The target is a winged helix DNA-binding protein from Actinomycetota, possibly a single domain of it. The binder is an antibody Fv with a heavy chain (HC) and a light chain (LC).

Target sequence: MAEWSFLTKHAAVLLCIAQDPGARLRDIAAAVDVTERTAHGIVADLAEGGYVVKKREGRRNSYQIQPHLPLHTPVGRERTIGEVLGVLMDGSTKRRSQRRA

Starting Fv: VH: DVQLQESGPSLVKPSQTLSLTCSVTGDLEEFEGLSWIRKFPGNRLEYMGYVDESDSVDYNPSLKSRISITRDTSKNQYYLDLNSVTTEDTATYYCANFAPRYWGQGTLVTVSA VL: DIVLTQSPATLSVTPGNSVSLSCRASQSVDNELHWYQQKSHESPRLLIKYASTRVSGIPSRFSGSGSGTDFTLSINSVETEDFGMYFCQQDKTNLVTFGGGTKLEIK

A model of the two together, with the target as the first chain:
């Protein structure tokens, strides 16, 4: 059976962040099945594209998603990442507690 | 953007400790840790190890008995100590971010008597 | 340790021609294979990440392909500024390793 996923690792990392904005990179890496170095690189890609803003909150990082931005894809750009993440998270059980500081 | 600059001696005698400093400036909120990599004569690259933002380290097993990577967060400086050097440790030493994606300019260290 | 074998060791090319550089891993690294360029007296520059994703600012004549154990960096219509060393790097495992490099030189 070939190993594949509907989501890229970048999308999976975004979903992890949406579910827990204060997640540690090692926990994100474990959830997505990548090394911690790869998780750092993916978060850097997302930050470079403007999709997350990293904040240092005490001794941990906190990530703020920019949900208004369009999908990073050649198709479906009329949708935002916030719309897609909302569907995937089943928002009935998740509250966003992002702060801009 | 983040800027990385290596500094330290260019000549070290055999059996001594090679000590280098990497100074990090720029947008430090994006900086999450630091790696050391060296390039030998003949262009072979070797990953030496890293220290992350939690002071967790991981070293190349071939260097584990001789290497120490530390940092001083108040100065935004990272340090490489390599003990008991030989002429085989002659290389250009680079610091780079954790991933590594951004590399310093590198500093050549020659080990000779 | 994952060994990355690059071939050829040296590739001589006339500007304007296209080339392909090979990197073979001793075990699967999935798509966690990256390509760097290093010119004389310069630091390595990341060209391609995750086997095929070109880094922002890198000319479109550079492209990467492959997955698992066999990877290729292609340069269409080589320009004079492209000569130098090319390295592959994997980070599938905790110990990062690099290939031995391919020197791209003018024919």
């Amino acid at each position: 059976m070939a190993e594949w996923s509907f989501l890229t690792k970048h999308a999976a990392v975004l979903l992890c962040i949406a579910q827990d904005p204060g997640a540690r990179l090692r926990d994100i890496a474990a959830a997505v099945d990548v090394t911690e170095r790869t998780a750092h690189g993916i978060v850097a890609d997302l930050a470079e594209g403007g999709y997350v803003v990293k904040k240092r909150e005490g001794r941990r990082n906190s990530y703020q998603i920019q949900p208004h931005l369009p999908l990073h894809t050649p198709v479906g750009r009329e949708r935002t990442i916030g719309e897609v993440l909302g569907v995937l998270m089943d928002g009935s059980t998740k509250r966003r507690s992002q702060r801009r500081a | 953007d983040v800027q990385l600059q290596e500094s330290g001696p260019s000549l070290v005698k055999p059996s001594q400790t090679l000590s280098l400093t990497c100074s990090v400036t720029g947008d430090l909120e994006e900086f999450e840790g630091l790696s050391w990599i060296r390039k030998f004569p003949g262009n072979r690259l070797e990953y030496m190890g890293y220290v992350d933002e939690s002071d967790s380290v991981d070293y190349n097993p071939s260097l584990k008995s001789r290497i120490s990577i530390t940092r001083d967060t108040s100065k935004n400086q990272y340090y490489l100590d390599l003990n008991s050097v030989t002429t085989e440790d002659t290389a250009t030493y680079y610091c780079a971010n954790f991933a590594p994606r951004y590399w310093g300019q590198g500093t050549l260290v020659t080990v000779s008597a | 340790d994952i060994v990355l074998t690059q071939s050829p060791a040296t590739l001589s090319v006339t500007p304007g021609n296209s080339v392909s550089l090979s990197c073979r891993a001793s075990q699967s690294v999935d798509n966690e294979l990256h390509w760097y360029q290093q010119k004389s007296h310069e630091s390595p520059r990341l060209l391609i990440k995750y086997a095929s994703t070109r880094v922002s600012g890198i000319p479109s004549r550079f492209s990467g392909s492959g997955s698992g154990t066999d990877f290729t960096l292609s340069i269409n219509s080589v320009e004079t500024e492209d000569f130098g060393m090319y390295f592959c790097q994997q980070d599938k495992t905790n110990l990062v390793t690099f290939g031995g490099g391919t020197k791209l030189e003018i024919k």

The site covers the helical stretch from E36 to E48, nearby H10, R24 to R26 and T35, and the strand residues K54, R56 and N61. Numbering is sequential along each chain, with no antibody scheme applied. Binder residues are marked HC or LC, and unmarked residues are the target's. All structures and changes in binding here are computed predictions, not observations.

HC F31→N/HC F98→L seems to enhance predicted affinity greatly over the starting Fv, which cannot be placed reliably on the target. The variant has a defined position, with HC L98 in CDR-H3 against H40 and HC N31 in CDR-H1 grazing R56 and N61. Shedding aromatic bulk may let the loops settle, though either mutation could be responsible. This becomes the current lead.

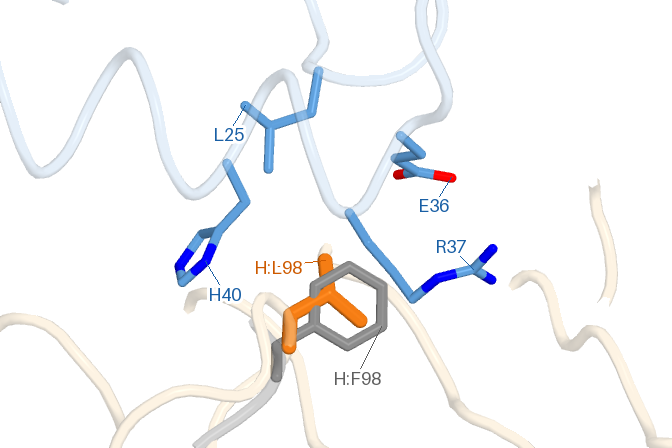
HC F98→L near L25, E36, R37 and H40, with the old side chain gray, the new one orange and target residues blue. Only one of the repeated predictions is pictured each time, with dashes for its possible hydrogen bonds; the text follows the consensus of the predictions, so the two can differ.

The HC E53→L/HC A99→W variant is set against the current lead, and its predicted binding is far inferior. In the lead, HC E53 in CDR-H2 hydrogen-bonds to the L25 backbone, and HC A99 just reaches R37, H40 and G41. The variant has no dependable docking position. Leucine cannot make that bond, and tryptophan may be too large so near the helix. Neither is kept.

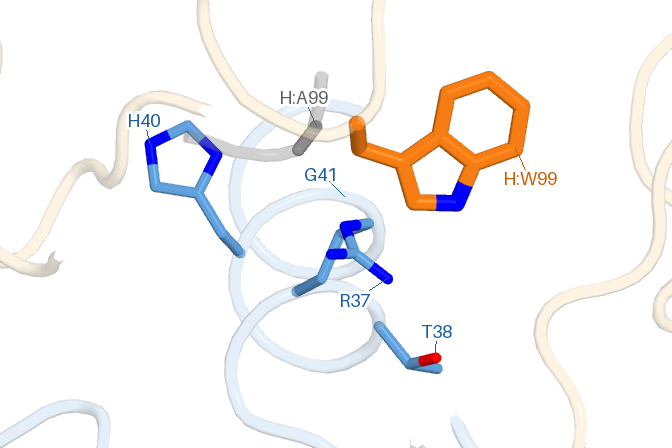
HC A99→W with R37, T38, H40 and G41.

Once HC D52→E/LC T93→V is introduced, the Fv is predicted to bind much more weakly. HC E52 keeps the salt bridge to R26 and stays near the like-charged E36, but no longer packs against it. LC V93 in CDR-L3 retains the backbone hydrogen bond to R37, while HC S56 loses its bond to R26. These modest shifts do not fully explain the drop. The lead stands.

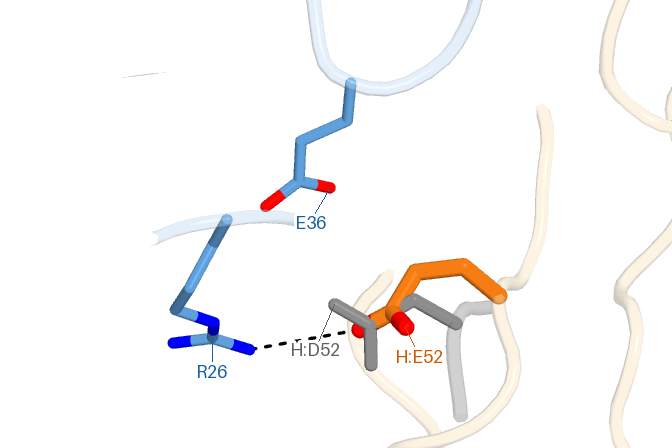
HC D52→E with R26 and E36.

HC E32→Y/HC E53→L appears to diminish modelled affinity sharply. HC E32 in CDR-H1 forms a salt bridge with K54 and a hydrogen bond with H40, whereas tyrosine only rests against them. HC L53 gives up the L25 backbone bond and finds no stable partner. Both sites plausibly need a polar group, and the pair is dropped.

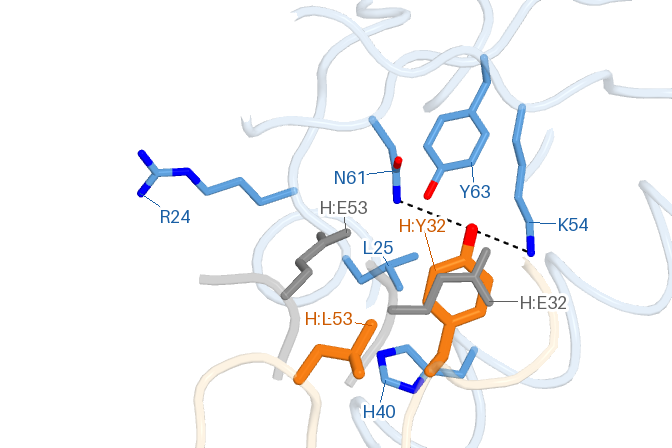
HC E32→Y/HC E53→L with L25, H40, K54 and N61.

Compared with the current lead, LC K49→R/LC D91→E is inferior in computed binding. The framework salt bridge to D45 survives, as does the CDR-L3 bridge to R37, but LC E91 loses the aspartate's hydrogen bond to T35. Bonds from HC Y50 to E36 and from HC R101 to the G41 backbone also go. Charge is conserved, so the longer side chains may be disturbing the fit. The lead is unchanged.

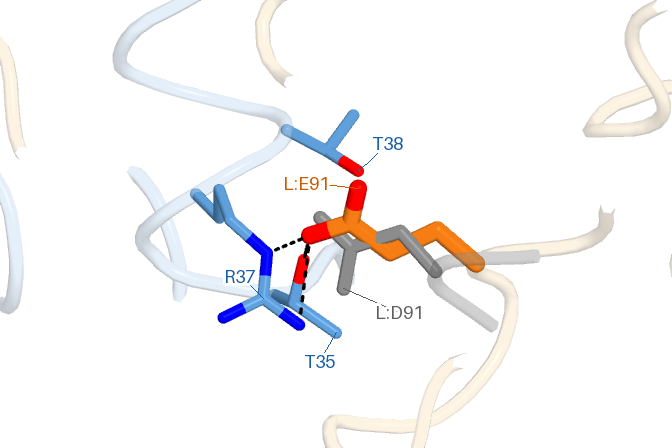
LC D91→E with T35, R37 and T38.

With HC A99→S/LC D30→E, the Fv becomes a tighter binder in the model. Like alanine, HC S99 only brushes R37, H40 and G41, and LC position 30 in CDR-L1 has no lasting contact before or after. LC D91 gains a hydrogen bond to the T38 backbone, but the mutated residues' own contacts offer no explanation. Both mutations enter the current lead.

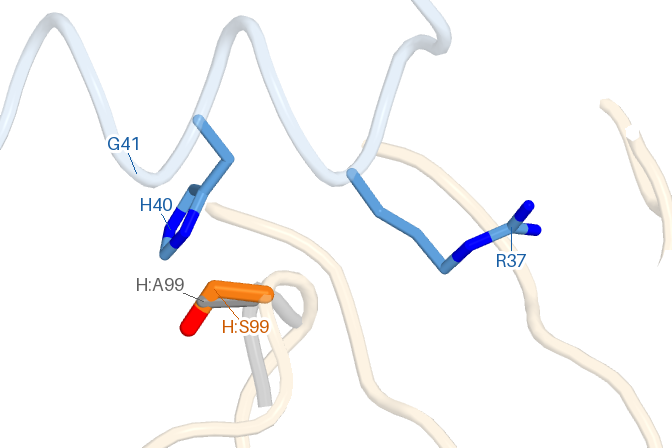
HC A99→S with R37, H40 and G41.

HC L98→R/HC R101→Y seems to cut predicted affinity severely, and the complex can no longer be modelled with confidence. In the lead, HC L98 packs against H40, while HC R101, also in CDR-H3, pairs with D45 and hydrogen-bonds to the G41 backbone. Tyrosine cannot supply that charge, and an arginine at HC 98 may be repelled by R37. Both are discarded.

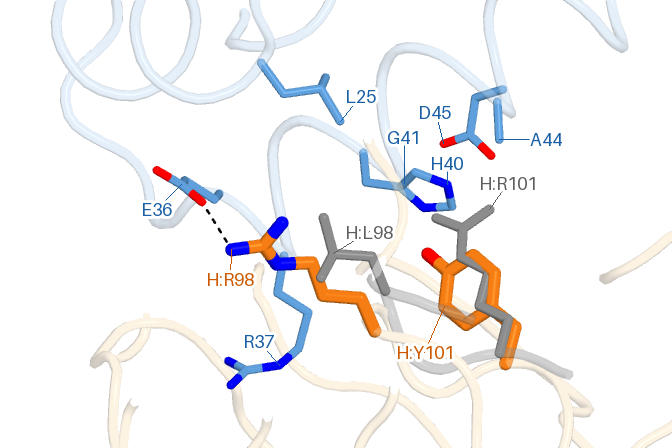
HC L98→R/HC R101→Y with R37, H40, G41 and D45.

HC L98→Y/LC D91→L, set against the current lead, proves far inferior in predicted binding. HC Y98 extends the packing from H40 to E36 and R37 and hydrogen-bonds to E36. LC L91 still touches R37 and bonds to T35 through its backbone, but loses the R37 salt bridge and the bonds to T38. The missing carboxylate is a likely cost, although the tyrosine may also fit poorly. The lead holds.

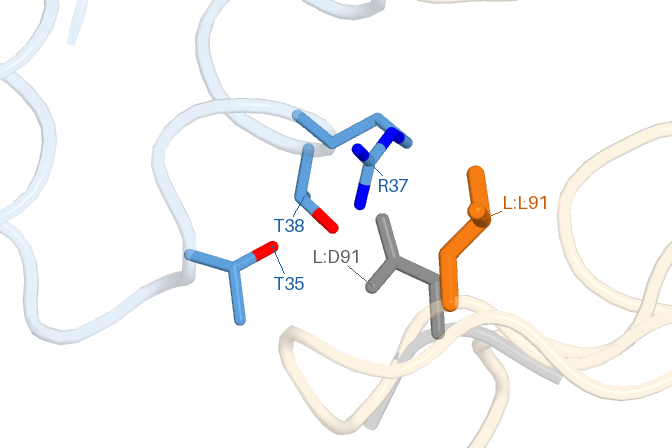
LC D91→L with T35, R37 and T38.

Once HC S54→T/LC V96→I is in place, modelled binding is neither tighter nor weaker. HC S54 in CDR-H2 skims R24 and R26, and threonine packs against R24. LC I96 in CDR-L3 lies on R37 as valine does. The LC D91 bond to the T38 backbone disappears without evident cost. An extra methyl group seems tolerable at each site, but neither is adopted.

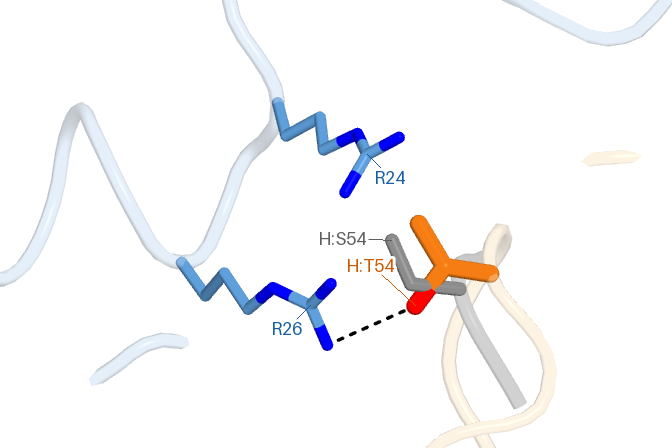
HC S54→T with R24 and R26.

HC E30→S/HC R101→Y seems to diminish predicted affinity greatly. HC S30 in CDR-H1 loses the glutamate's salt bridge to R56, and HC Y101 holds neither D45 nor G41. LC Y50 also lets go of its bond to D45. Removing charge pairs on separate parts of the site probably explains the drop, though their shares are unknown. The lead stays.

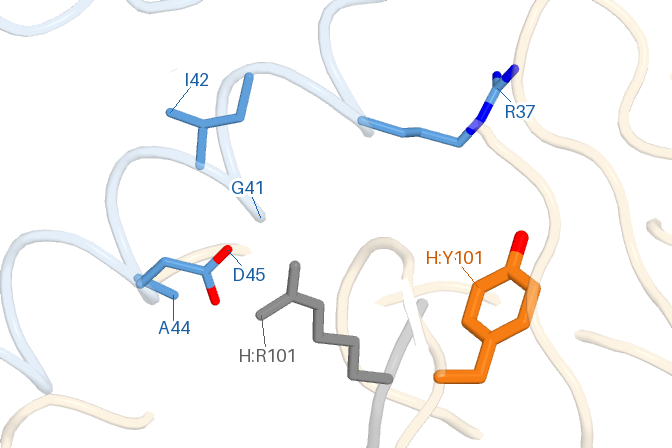
HC R101→Y with G41 and D45.

The HC E32→D/HC P100→M variant is weighed against the current lead, and its computed binding is superior. HC D32 keeps the K54 salt bridge, packs against H40 instead of bonding to it, and adds a hydrogen bond to N61. HC M100 grazes R37, where proline has no steady partner. HC S99 now bonds to H40 and HC L98 reaches R37, although LC K49 loses a salt bridge to E48. Replacing the rigid proline may let CDR-H3 sit closer, but the aspartate could matter as much. Both are carried into the current lead.

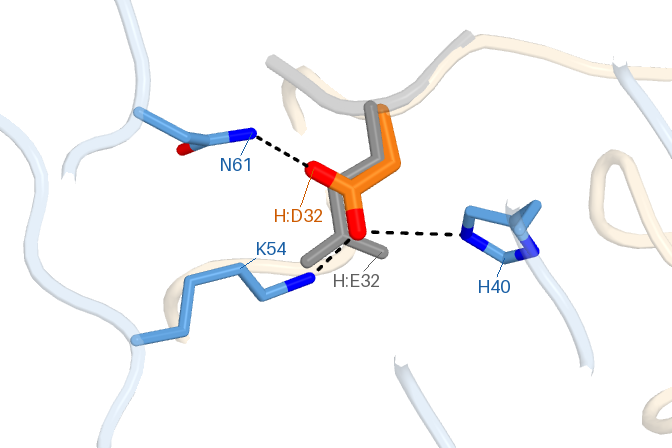
HC E32→D with H40, K54 and N61.

After HC E29→D/HC L98→N, the Fv is expected to be a much weaker binder, with no reliable placement on the target. HC E29 in CDR-H1 has only a glancing contact with H40, whereas HC L98 packs against both R37 and H40. Losing that nonpolar surface is the likelier cause, though it is not isolated. The pair is set aside.

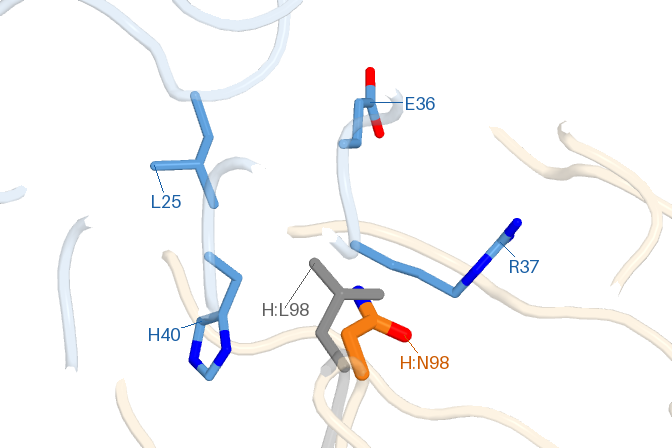
HC L98→N with R37 and H40.

HC L28→W/HC S56→Y appears to leave predicted affinity intact. In CDR-H1, HC L28 packs against K54, while tryptophan only brushes R56. In CDR-H2, HC Y56 trades a hydrogen bond to R26 for packing. Neighbours may compensate, as HC E29 meets K54 and both HC D52 and HC S54 engage R26. The lead is retained.

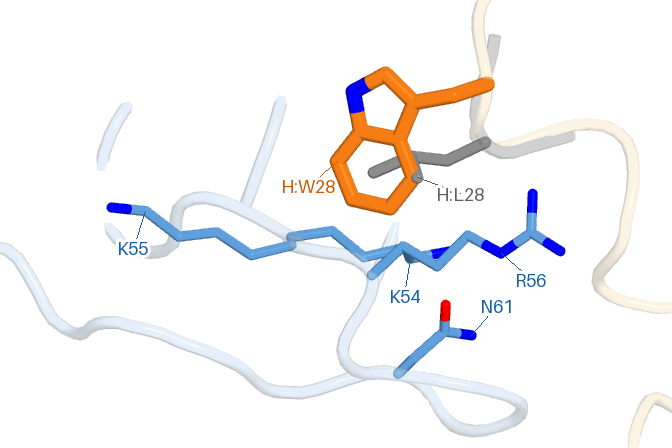
HC L28→W with K54 and R56.

Against the current lead, HC L28→S/HC S56→G is indistinguishable in modelled binding. HC S28 replaces packing on K54 with a backbone hydrogen bond, and HC G56 scarcely reaches R26. With large and small residues both accepted, these positions seem to contribute little. Neither mutation is kept.

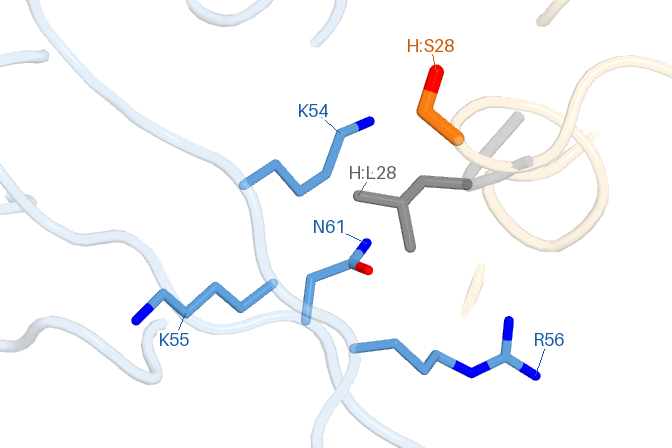
HC L28→S with K54 and R56.

Once LC E30→N/LC Y50→L is introduced, predicted binding is weaker. LC N30 merely grazes E3, where glutamate has no stable contact. LC Y50 in CDR-L2 packs against H10 and hydrogen-bonds to D45, and leucine does neither. HC R101 also loses G41 and D45, suggesting that the tyrosine helps organize this patch. The lead is unchanged.

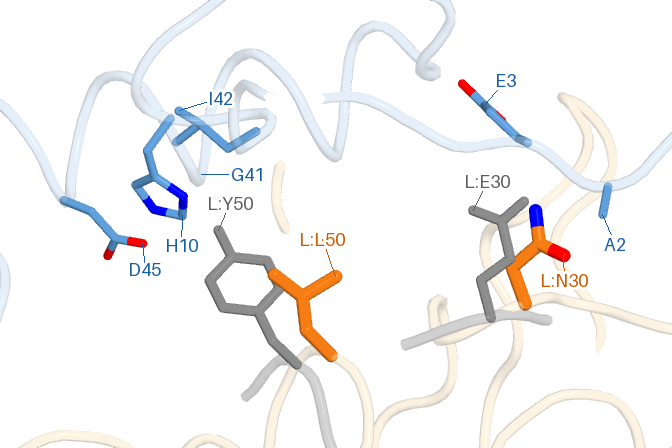
LC E30→N/LC Y50→L with E3, H10, G41 and D45.

HC S56→T/HC R101→K seems to diminish computed affinity. HC T56 preserves the hydrogen bond to R26, but HC K101 leaves D45 and G41 and only skims E48. Given the tolerance at HC 56, lysine is the probable cause: it has the charge but lacks the broad guanidinium group that can reach an acid and a backbone carbonyl together. The variant is dropped.

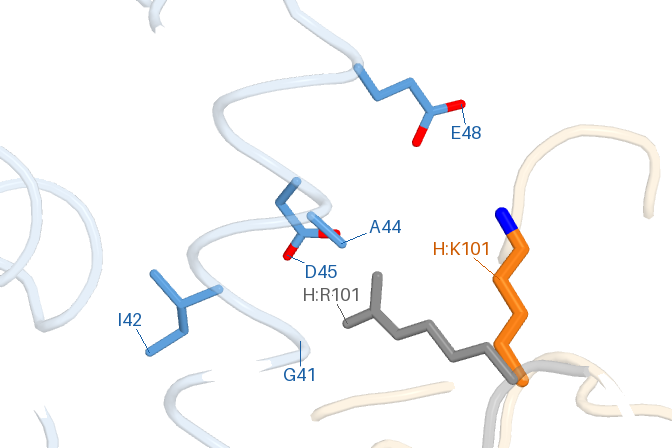
HC R101→K with G41, D45 and E48.

The HC D32→E/LC D91→T variant is set against the current lead, and its predicted binding is inferior. HC E32 keeps the contacts with H40, K54 and N61 and adds a bond to H40. LC T91 still packs against R37 but loses the salt bridge and the bonds to T35 and T38. LC T93 and LC N94 also lose their backbone bonds to R37. The contacts point mainly to the missing aspartate in CDR-L3, and neither mutation is adopted.

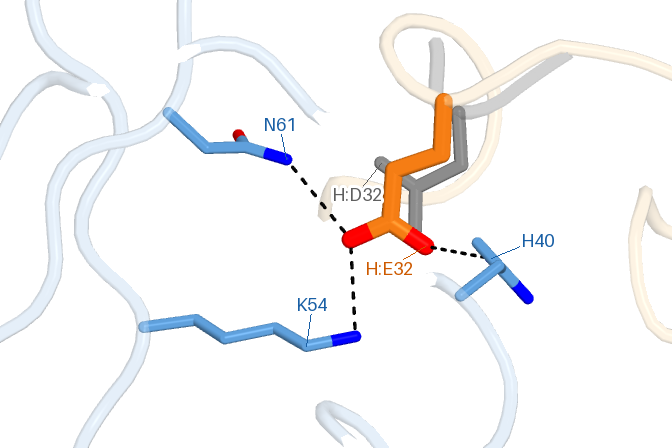
HC D32→E with H40, K54 and N61.

The best design overall carries HC F31→N/HC E32→D/HC F98→L/HC A99→S/HC P100→M/LC D30→E. It has a confidently modelled interface and is predicted to bind far better than the starting Fv.

Final Fv: VH: DVQLQESGPSLVKPSQTLSLTCSVTGDLEENDGLSWIRKFPGNRLEYMGYVDESDSVDYNPSLKSRISITRDTSKNQYYLDLNSVTTEDTATYYCANLSMRYWGQGTLVTVSA VL: DIVLTQSPATLSVTPGNSVSLSCRASQSVENELHWYQQKSHESPRLLIKYASTRVSGIPSRFSGSGSGTDFTLSINSVETEDFGMYFCQQDKTNLVTFGGGTKLEIK

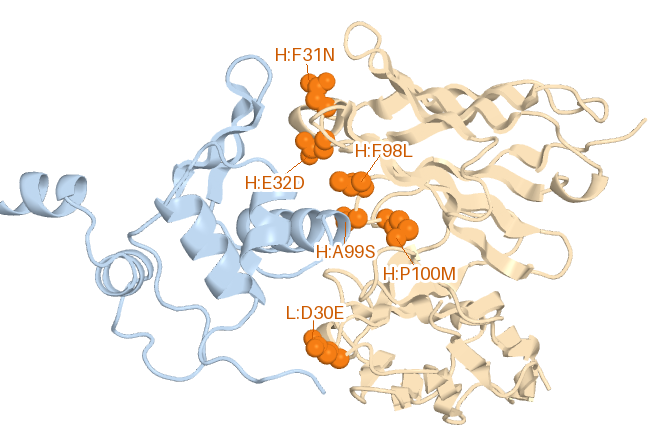
The final complex, with the target pale blue, the binder pale orange and side chains that differ from the start as orange spheres.

The predictions favor a binder that grips the helix carrying R37, H40 and D45, though paired mutations make each preference an inference. R37 calls for a short acid at LC 91 that also bonds to T35 and T38, supported by the CDR-L3 backbone. H40 suits a mid-sized nonpolar residue at HC 98 and a small one such as serine at HC 99. D45 favors arginine at HC 101, which also holds G41, together with LC Y50 and LC K49. Beyond the helix, the preferred partners are an acid at HC 32 for K54, glutamate at HC 53 for the L25 backbone, and possibly an acid at HC 30 for R56.

HC 28 and HC 56 accept a wide range of sizes, and HC 54 and LC 96 tolerate slight enlargement. The predictions argue against aromatic bulk at HC 98 or HC 99, polar or charged residues at HC 98, and neutral replacements for the charged anchors. Even swaps that conserve charge at LC 91, HC 101 and HC 52 appear only in variants predicted to bind more weakly, so side-chain length and shape seem to matter along with charge.